Edits to a minibinder modelled against a bacterial hydroxymethylpyrimidine kinase

The target is the bifunctional hydroxymethylpyrimidine kinase/phosphomethylpyrimidine kinase of the Brucella/Ochrobactrum group, possibly represented here by a single domain. Its site comprises a strand near the N terminus, neighbouring strands and loops, and a flanking helix. The binder has 78 residues. All structures and binding outcomes are computed, not measured.

Target sequence: MIETSRYIVSGYLGSRANGDVVAAFVERARQINSDIIYICDPVMGDSNLGVFVADQVVECICNELVPLAGVLTPYQFEVRLIARGQPWNWTQLDATVRQIQMLRNARLVVTGCTLDHTPNGSLENIVFEEDLLQTFRQLALR

Starting binder sequence: MILEFLRKLKEVFKEIARRGFEAFLFVSFDDEFIVRIIIFLNNGGKIEFEFDGVDEDDVEEFLEELVEKVEKERKRGQ

Predicted starting complex, target first:
């Protein structure tokens, strides 16, 4: 499986211990196949429910898993958690992402956005980083 | 396909979190979008499956069943 895989995605973590296992697994998988791209879906909450994982899981995701990721797929709400009080400007999103150290090394896909000009009843995905952008840009224009 | 799949998968992750299951999921796929999923349960259970991610009917059926499959395996470990 790992030898033929190109992408690994992690998502919901039930505990901090799950996060530690994910980190170790990703590191081991990269030793076996250095071409693997780790996609971290930082499942922590949304604007309707707020944070719905334990504080220790938030800490593990933000401090241990996000730095390992080549791609992040947060909700807009979860981007704010990862940014942790650093300046955030949705109007100049590209510039804001480049200023936040934890986000600068990963390709960011912000899912389910409702920005100023998003059509009513629609959601948008915002993709940063050129190479992954070509793959996801085709899908995001739908 | 990929962005919509990831978005739907996050909604399933949210449902698992809402129900309070202690589990985590690895999802992997290749350039042809053959998806493999491994779910590790804290009770020692492990669920594996594989499907063609470009078949929208297969993806939808899997995502609808995922929460029930996790619950079944959790109950078996109790």
């Amino acid at each position: 499986m790992i030898e033929t895989s190109r992408y690994i995605v992690s998502g919901y973590l039930g505990s901090r211990a799950n996060g530690d296992v994910v980190a170790a697994f990703v590191e081991r998988a990269r030793q076996i196949n250095s071409d693997i791209i780790y996609i971290c879906d930082p499942v922590m909450g949304d604007s309707n429910l707020g944070v719905f994982v334990a504080d220790q899981v938030v800490e593990c995701i933000c401090n241990e898993l996000v730095p390992l990721a080549g791609v992040l797929t947060p909700y807009q709400f979860e981007v704010r958690l990862i940014a942790r009080g650093q300046p955030w400007n949705w109007t100049q999103l590209d510039a804001t992402v480049r200023q936040i150290q934890m986000l600068r090394n990963a390709r960011l896909v912000v899912t389910g956005c409702t920005l100023d000009h998003t059509p009513n009843g629609s959601l948008e995905n915002i993709v940063f980083e050129e190479d992954l952008l070509q793959t996801f840009r085709q899908l995001a224009l739908r | 396909m990929i962005l919509e799949f990831l978005r739907k998968l996050k909604e399933v992750f949210k449902e698992i979190a809402r129900r309070g299951f202690e589990a985590f999921l690895f999802v992997s796929f290749d350039d042809e979008f053959i998806v493999r999923i491994i779910i590790f349960l804290n009770n020692g259970g492990k669920i594996e499956f594989e499907f063609d991610g470009v078949d929208e009917d297969d993806v939808e059926e899997f995502l609808e069943e995922l929460v029930e499959k996790v619950e079944k395996e959790r109950k078996r470990g109790q």

In the starting model, the binder's first strand pairs with target Tyr7 and Val9, while its first helix lies across target Val9, Tyr12 and Asp41. Each variant is compared with the parent, the best design up to that point. Edits always refer to the binder, and residues of the target are marked as such.

Under the Lys14Arg+Val27Ala variant, interaction with the target is predicted to be essentially unaffected. Lys14, in the first helix, forms a salt bridge with target Asp46. Arginine instead bridges to target Asp41 and Glu78, lies against Val43 and Tyr75, and hydrogen-bonds to the Gly45 backbone. Ala27 keeps the strand pairing with target Val9. The added contacts bring no clear gain, and the parent stays.

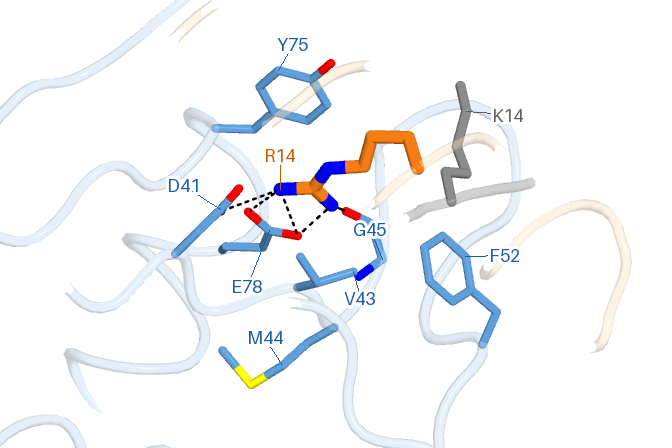
Lys14Arg, with the old side chain gray, the new one orange, and target residues including Asp41, Tyr75 and Glu78 blue. The close-ups each come from a single predicted structure, whose polar contacts are dashed; the description keeps to bonds found in a majority of the models.

The binder is altered by Val27Ala+Asp57Glu, and its modelled grip stays about as it was. Position 27 pairs with target Val9 through backbone atoms, which alanine supplies as well as valine. Position 57, in the second helix, makes no lasting target contact with either side chain. Neither edit is kept.

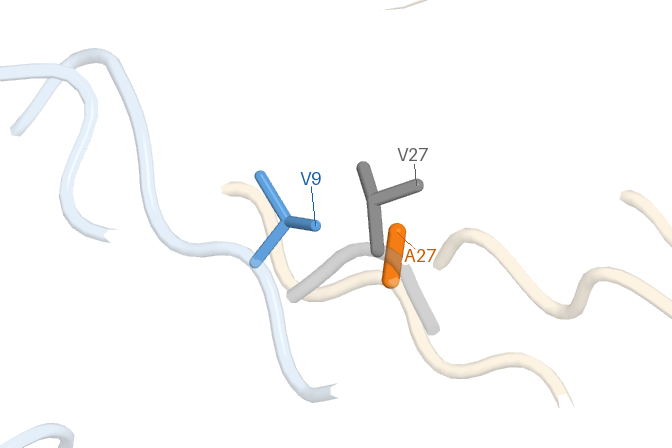
Val27Ala beside target Val9.

If the binder undergoes Phe13Ile+Asp31Glu, its complex is expected to form less readily. In the parent, the ring of Phe13 reaches from the first helix to target Gly11, Tyr12, Asp41 and Val43, and the loop residue Asp31 pairs with target Arg6. The variant cannot be placed reliably. Since glutamate retains the charge, the lost ring is the likelier cause, although the edits are not separated.

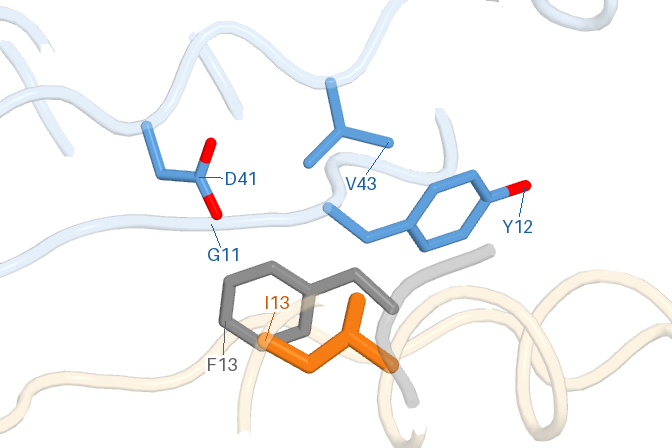
Phe13Ile with target Gly11, Tyr12, Asp41 and Val43.

If Met1Tyr+Phe29Gly were made, predicted binding would probably be compromised. Met1 has no persistent target contact, whereas Phe29, in the first strand, pairs with the backbone of target Tyr7 and rests against Tyr7 and Val9. No dependable binding geometry emerges. Glycine removes the side chain and may make the strand too flexible.

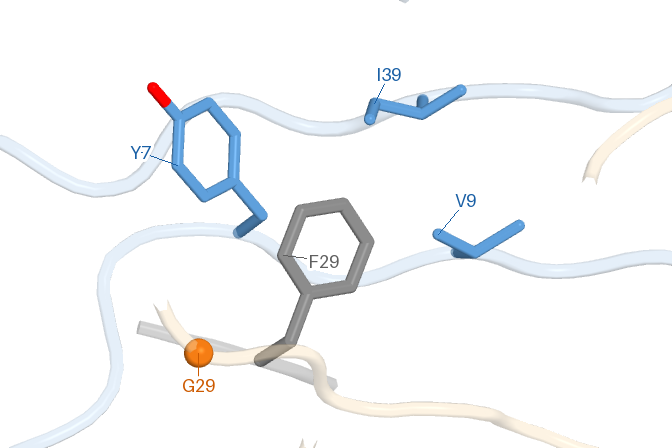
Phe29Gly near target Tyr7, Val9 and Ile39, with the variant superimposed on the parent's pose.

With Arg7Leu+Phe24Gly, the binder is predicted to bind more avidly. Arg7, in the first helix, holds no steady contact, but leucine meets target Thr111, Asn125 and Phe136. Gly24 gives up the ring's contacts with target Leu13, Asn18 and Val22 and forms a backbone hydrogen bond to Asn18. Binder Leu25 now pairs with target Gly11 and Tyr12, suggesting that removing bulk lets the strands close together. Both edits are carried into a new parent.

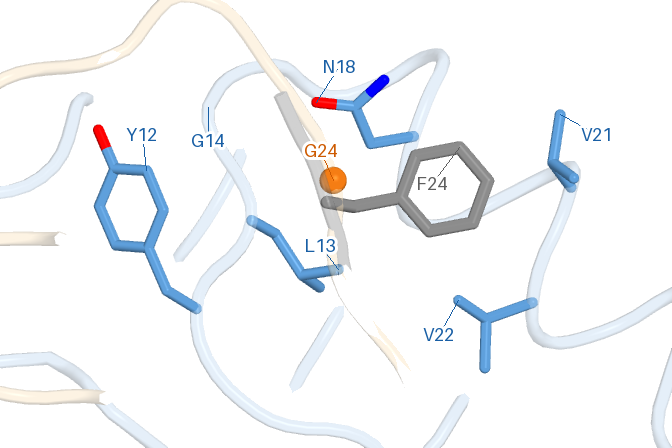
Phe24Gly with target Leu13, Asn18, Val21 and Val22.

Under the Leu9Lys+Asn42Ile variant, the computed interaction is disfavoured. Leu9, in the first helix, lies against target Val9, and the loop residue Asn42 hydrogen-bonds to target Asn18. The variant has no well-defined placement. One edit brings charge to a nonpolar contact and the other removes a polar group, so either could be responsible.

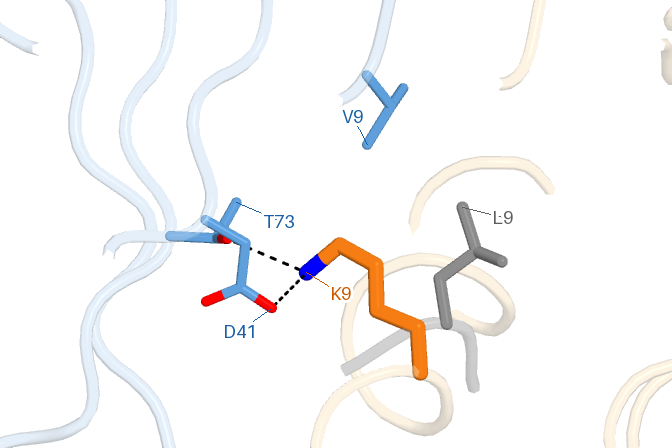
Leu9Lys near target Val9, Asp41 and Thr73.

Altering the binder by Glu11Met+Phe29Ile leaves its predicted grip much the same. In this parent, helix position 11 has no stable target contact, and methionine adds none. Ile29 preserves the backbone pairing with target Arg6 and Tyr7 and the side-chain contact with Tyr7, although binder Gly24 loses its bond to target Asn18. An aromatic ring thus appears unnecessary at position 29. The parent is retained.

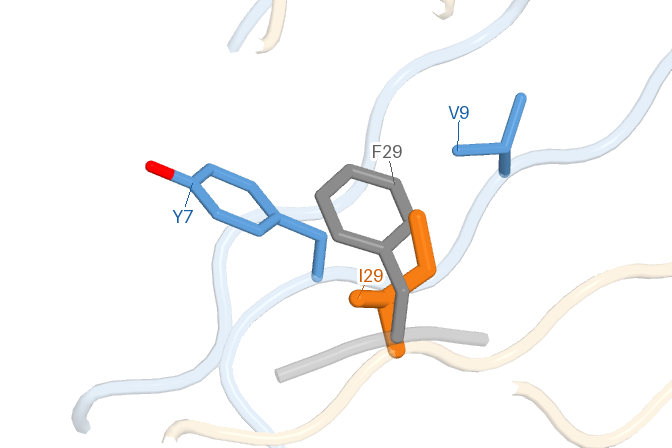
Phe29Ile beside target Tyr7 and Val9.

If the binder undergoes Leu6Lys+Leu9Val, its complex is predicted to form far less readily. These leucines share a face of the first helix, with Leu6 against target Ile39 and Leu9 against target Val9. No reliable arrangement is found for the variant. Adding a charge while shortening its neighbour plausibly disrupts this hydrophobic patch.

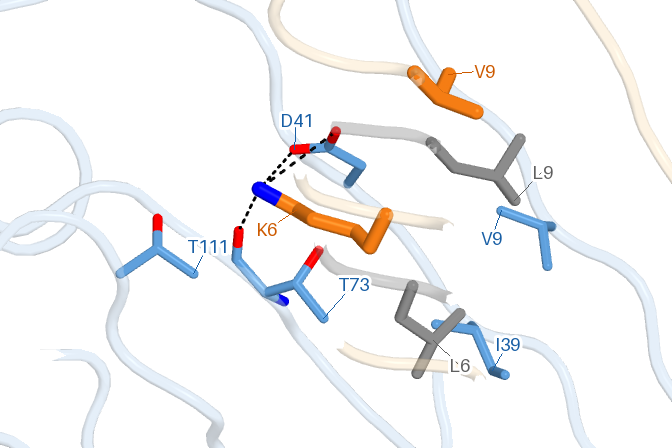
Leu6Lys and Leu9Val with target Val9, Ile39, Asp41, Thr73 and Thr111.

If Leu6Asn+Ala23Tyr were made, modelled binding would be severely compromised. The parent's Leu6 contacts target Ile39, and Ala23, in the loop before the first strand, pairs with the backbone of target Gly14. The variant's position on the target is uncertain. Asparagine is a poor partner for isoleucine and tyrosine may crowd the loop, but their effects cannot be told apart.

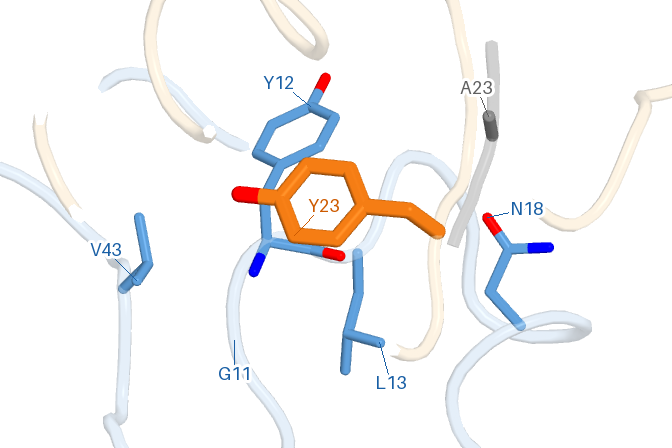
Ala23Tyr near target Tyr12, Leu13 and Asn18, with the variant overlaid on the parent's pose.

With Lys14Arg+Ala23Val, the binder is expected to bind more avidly. Position 14 again trades target Asp46 for salt bridges to Asp41 and Glu78 and contacts with Val43 and Tyr75; the broad guanidinium group is well suited to spanning carboxylates. Val23 keeps the backbone bond to target Gly14. Binder Lys10 gains a hydrogen bond to target Thr111, while binder Phe13 and Asn42 release target Val43 and Asn18, respectively. Lys14Arg brought no clear gain in its earlier pairing, so valine or the changed parent may contribute. This variant becomes the parent.

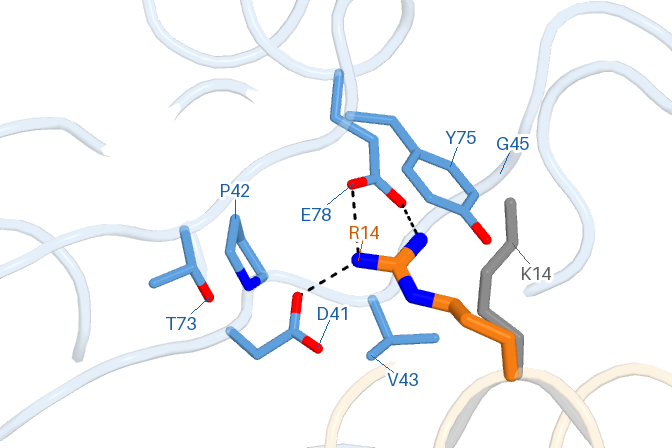
Lys14Arg with target Asp41, Val43, Tyr75 and Glu78.

Under the Phe13Val+Asn42Gln variant, interaction is predicted to be disfavoured. Phe13 covers target Val9, Ser10, Gly11 and Asp41, whereas valine reaches only Gly11. Binder Ile16 also loses target Tyr12, and binder Val23 loses its bond to target Gly14. Position 42 has no steady contact before or after, which points to the smaller side chain at position 13.

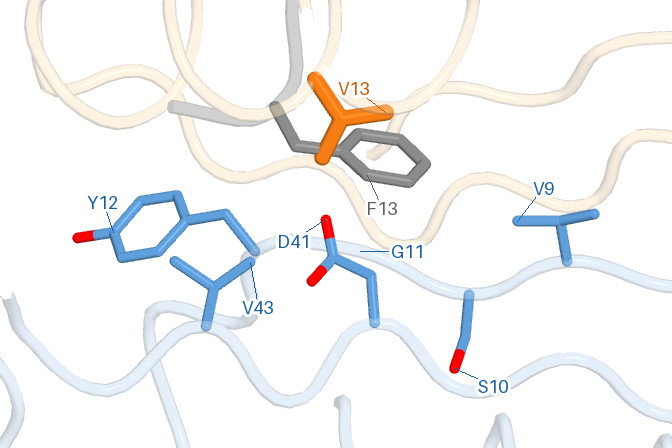
Phe13Val with target Val9, Ser10, Gly11 and Asp41.

The binder is altered by Ile16Leu+Gly20Pro, and its computed grip is thereby loosened. Ile16, in the first helix, rests against target Tyr12, which Gly20 in the following loop only grazes. Neither replacement maintains contact. Binder Val23 also loses its bond to target Gly14, and a new salt bridge from binder Arg18 to target Asp46 does not compensate. The altered branching or the rigid proline may displace the loop.

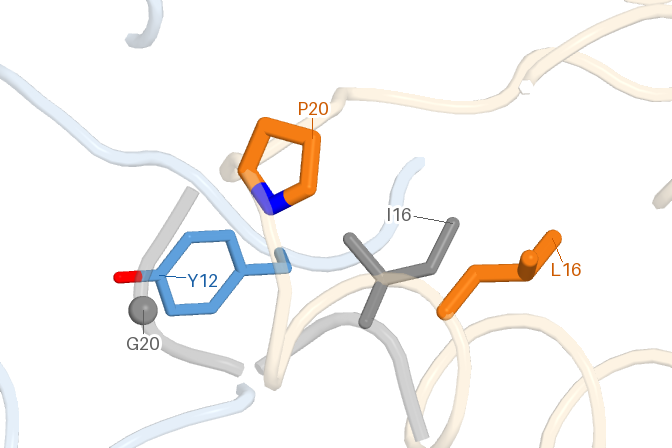
Ile16Leu and Gly20Pro beside target Tyr12.

If the binder undergoes Gly20Leu+Arg36Pro, its complex is expected to form much less readily. Gly20 lies at the margin of target Tyr12, and Arg36, in the second strand, touches target Met1. The variant has no trustworthy placement. These modest contacts hardly explain so large a loss; proline in a strand, or the replacement of a loop glycine, may disturb the binder's own fold.

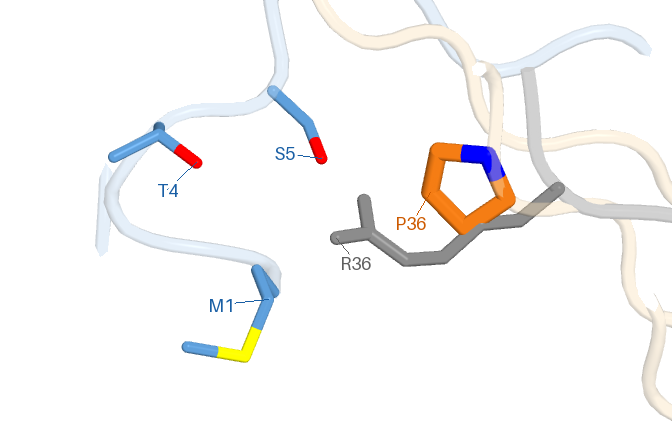
Arg36Pro near target Met1, Thr4 and Ser5.

If Leu25Met+Asp31Pro were made, predicted binding would probably suffer. Met25 preserves the strand pairing with target Gly11 and Tyr12. Pro31 forfeits the salt bridge to target Arg6 and merely brushes target Thr4. Binder Ser28 gains a hydrogen bond to target Ser5, but the lost charge pair appears to matter more.

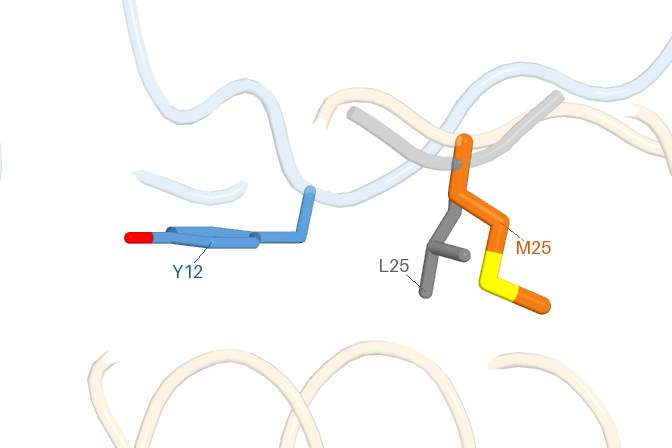
Leu25Met beside target Tyr12.

With Arg14Lys+Gly24Ala, the binder may well bind less avidly, as modelled. Lysine loses the salt bridges to target Asp41 and Glu78 and scarcely reaches Tyr75. Ala24 touches target Asn18 but lacks the backbone hydrogen bond that glycine makes there. Binder Lys10 also loses its bond to target Thr111. Either edit could account for the decline.

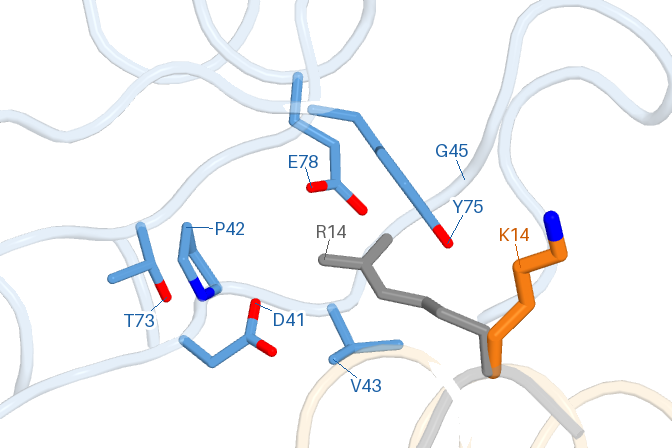
Arg14Lys with target Asp41, Val43, Tyr75 and Glu78.

Under the Val23Arg+Asp31Val variant, the predicted interaction is strongly disfavoured. In the parent these loop residues secure opposite ends of the first strand, Val23 through the backbone of target Gly14 and Asp31 through a salt bridge to target Arg6. The variant cannot be positioned with confidence. Valine cannot form that bridge, and arginine may be too large for position 23.

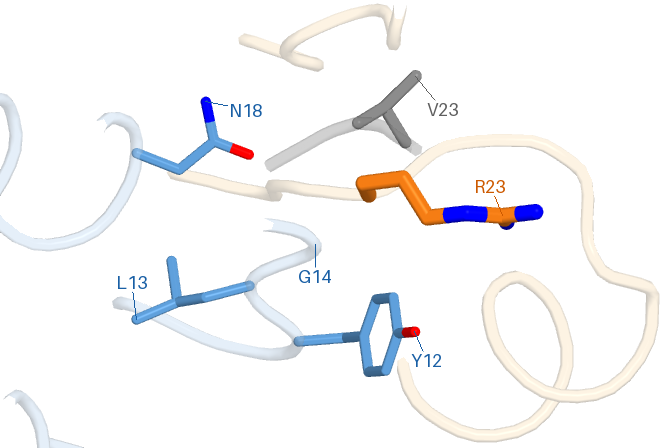
Val23Arg with target Tyr12, Leu13, Gly14 and Asn18.

The binder is altered by Leu25Ser+Phe26Ala, and its modelled grip is thereby greatly tightened. Ser25 keeps the pairing with target Gly11 and Tyr12 and adds a side-chain hydrogen bond to the Tyr12 backbone. Ala26 abandons the ring's contacts with target Ile8, Val22 and Phe25 and only skims Val9 and Ser10. Binder Glu22 gains a hydrogen bond to target Ser15, and binder Arg14 one to the backbone of target Gly45. Smaller side chains may let the strand seat better, though neither edit is isolated. Both pass into the new parent.

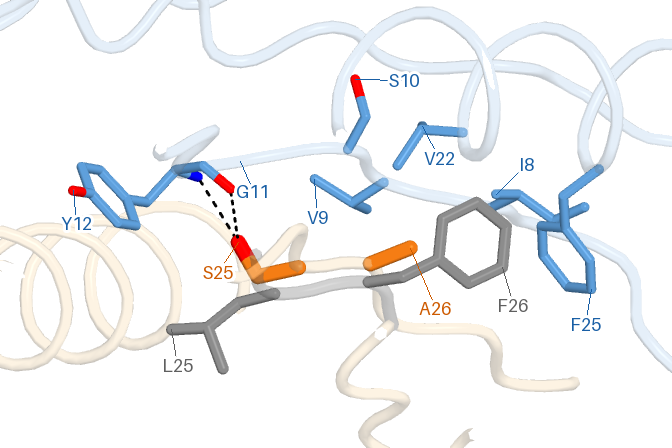
Leu25Ser and Phe26Ala with target Ile8 through Tyr12, Val22 and Phe25.

If the binder undergoes Phe13Met+Gly20Asp, its complex is predicted to form far less readily. Methionine holds none of the ring's contacts with target Val9, Ser10, Gly11 and Asp41, while Asp20, like glycine, only grazes target Tyr12. Binder Leu7 and Ile16 lose target Thr111 and Tyr12, respectively, suggesting that the helix shifts. A flexible hydrophobic chain seems a poor substitute for the ring, although the loop edit may share responsibility.

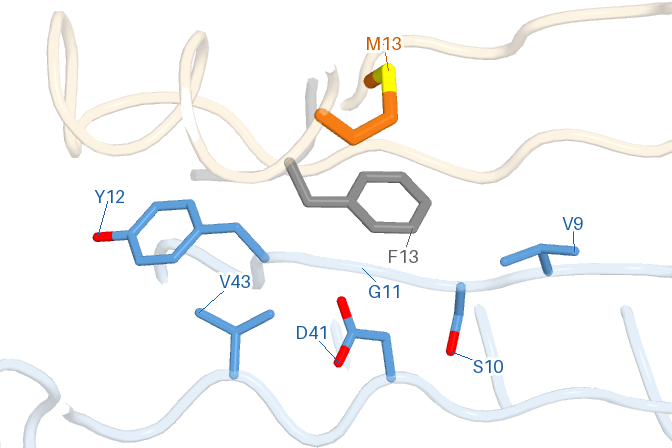
Phe13Met with target Val9, Ser10, Gly11 and Asp41.

If Phe13Glu+Ala26Leu were made, computed binding would probably be compromised. Glu13 touches target Gly11 and hydrogen-bonds to the Tyr12 backbone, but loses Val9, Ser10 and Asp41, whose charge may repel it. Leu26 reaches target Ile8, Ser10, Val22 and Phe25, while binder Glu22 loses target Ser15. Refilling position 26 is not enough to preserve the parent's standing.

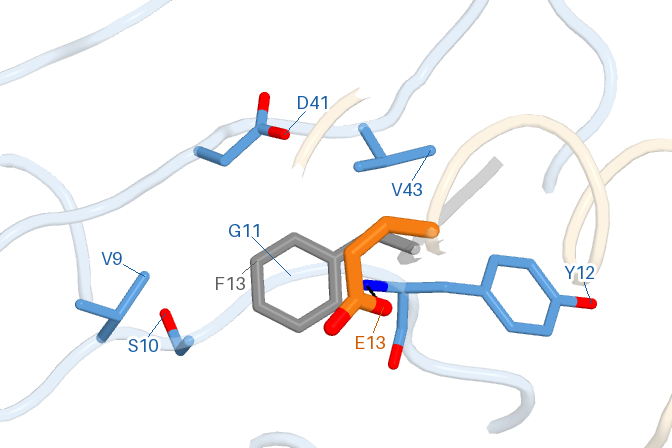
Phe13Glu with target Val9, Gly11, Tyr12 and Asp41.

The best design overall carries Arg7Leu+Lys14Arg+Ala23Val+Phe24Gly+Leu25Ser+Phe26Ala. It is predicted to bind far better than the starting binder, with a confidently modelled interface.

Final binder sequence: MILEFLLKLKEVFREIARRGFEVGSAVSFDDEFIVRIIIFLNNGGKIEFEFDGVDEDDVEEFLEELVEKVEKERKRGQ

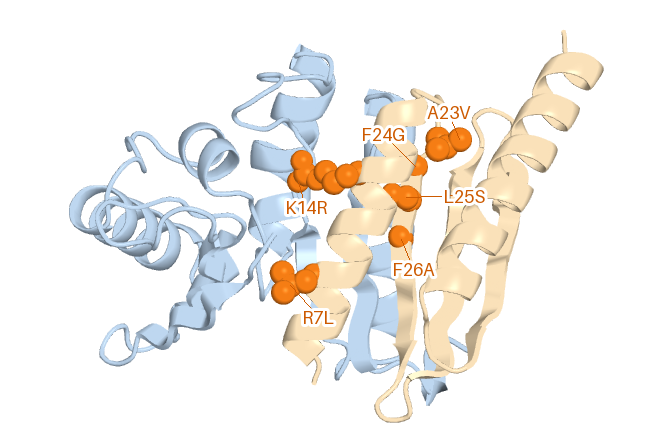
The final complex, with the target pale blue, the binder pale orange and side chains that differ from the start as orange spheres.

The predictions favour a binder that pairs its backbone with the target from Arg6 to Gly14, using binder positions 23, 25, 27 and 29. Small residues suit the start of this strand: glycine at 24, serine at 25 and alanine at 26. Position 27 tolerates valine or alanine, and position 29 phenylalanine or isoleucine. Aspartate at 31 provides a partner for target Arg6. In the final model, binder Ile38 and Phe40 cover target Phe25, although neither was varied.

On the helix, the predictions favour leucines at 6, 7 and 9, against target Ile39, Thr111 and Val9, and isoleucine at 16, against target Tyr12. Phenylalanine is preferred at 13, over target Gly11, since every variant replacing it fares worse. Lysine at 10 and arginine at 14 complement target Asp41, with the arginine also reaching Glu78.

Because the edits come in pairs, the cautions are inferences. The predictions argue against polar or charged residues at binder positions 6 and 9, large side chains at 23 and 24, replacement of Gly20, glycine at 29, and proline at 31 or 36.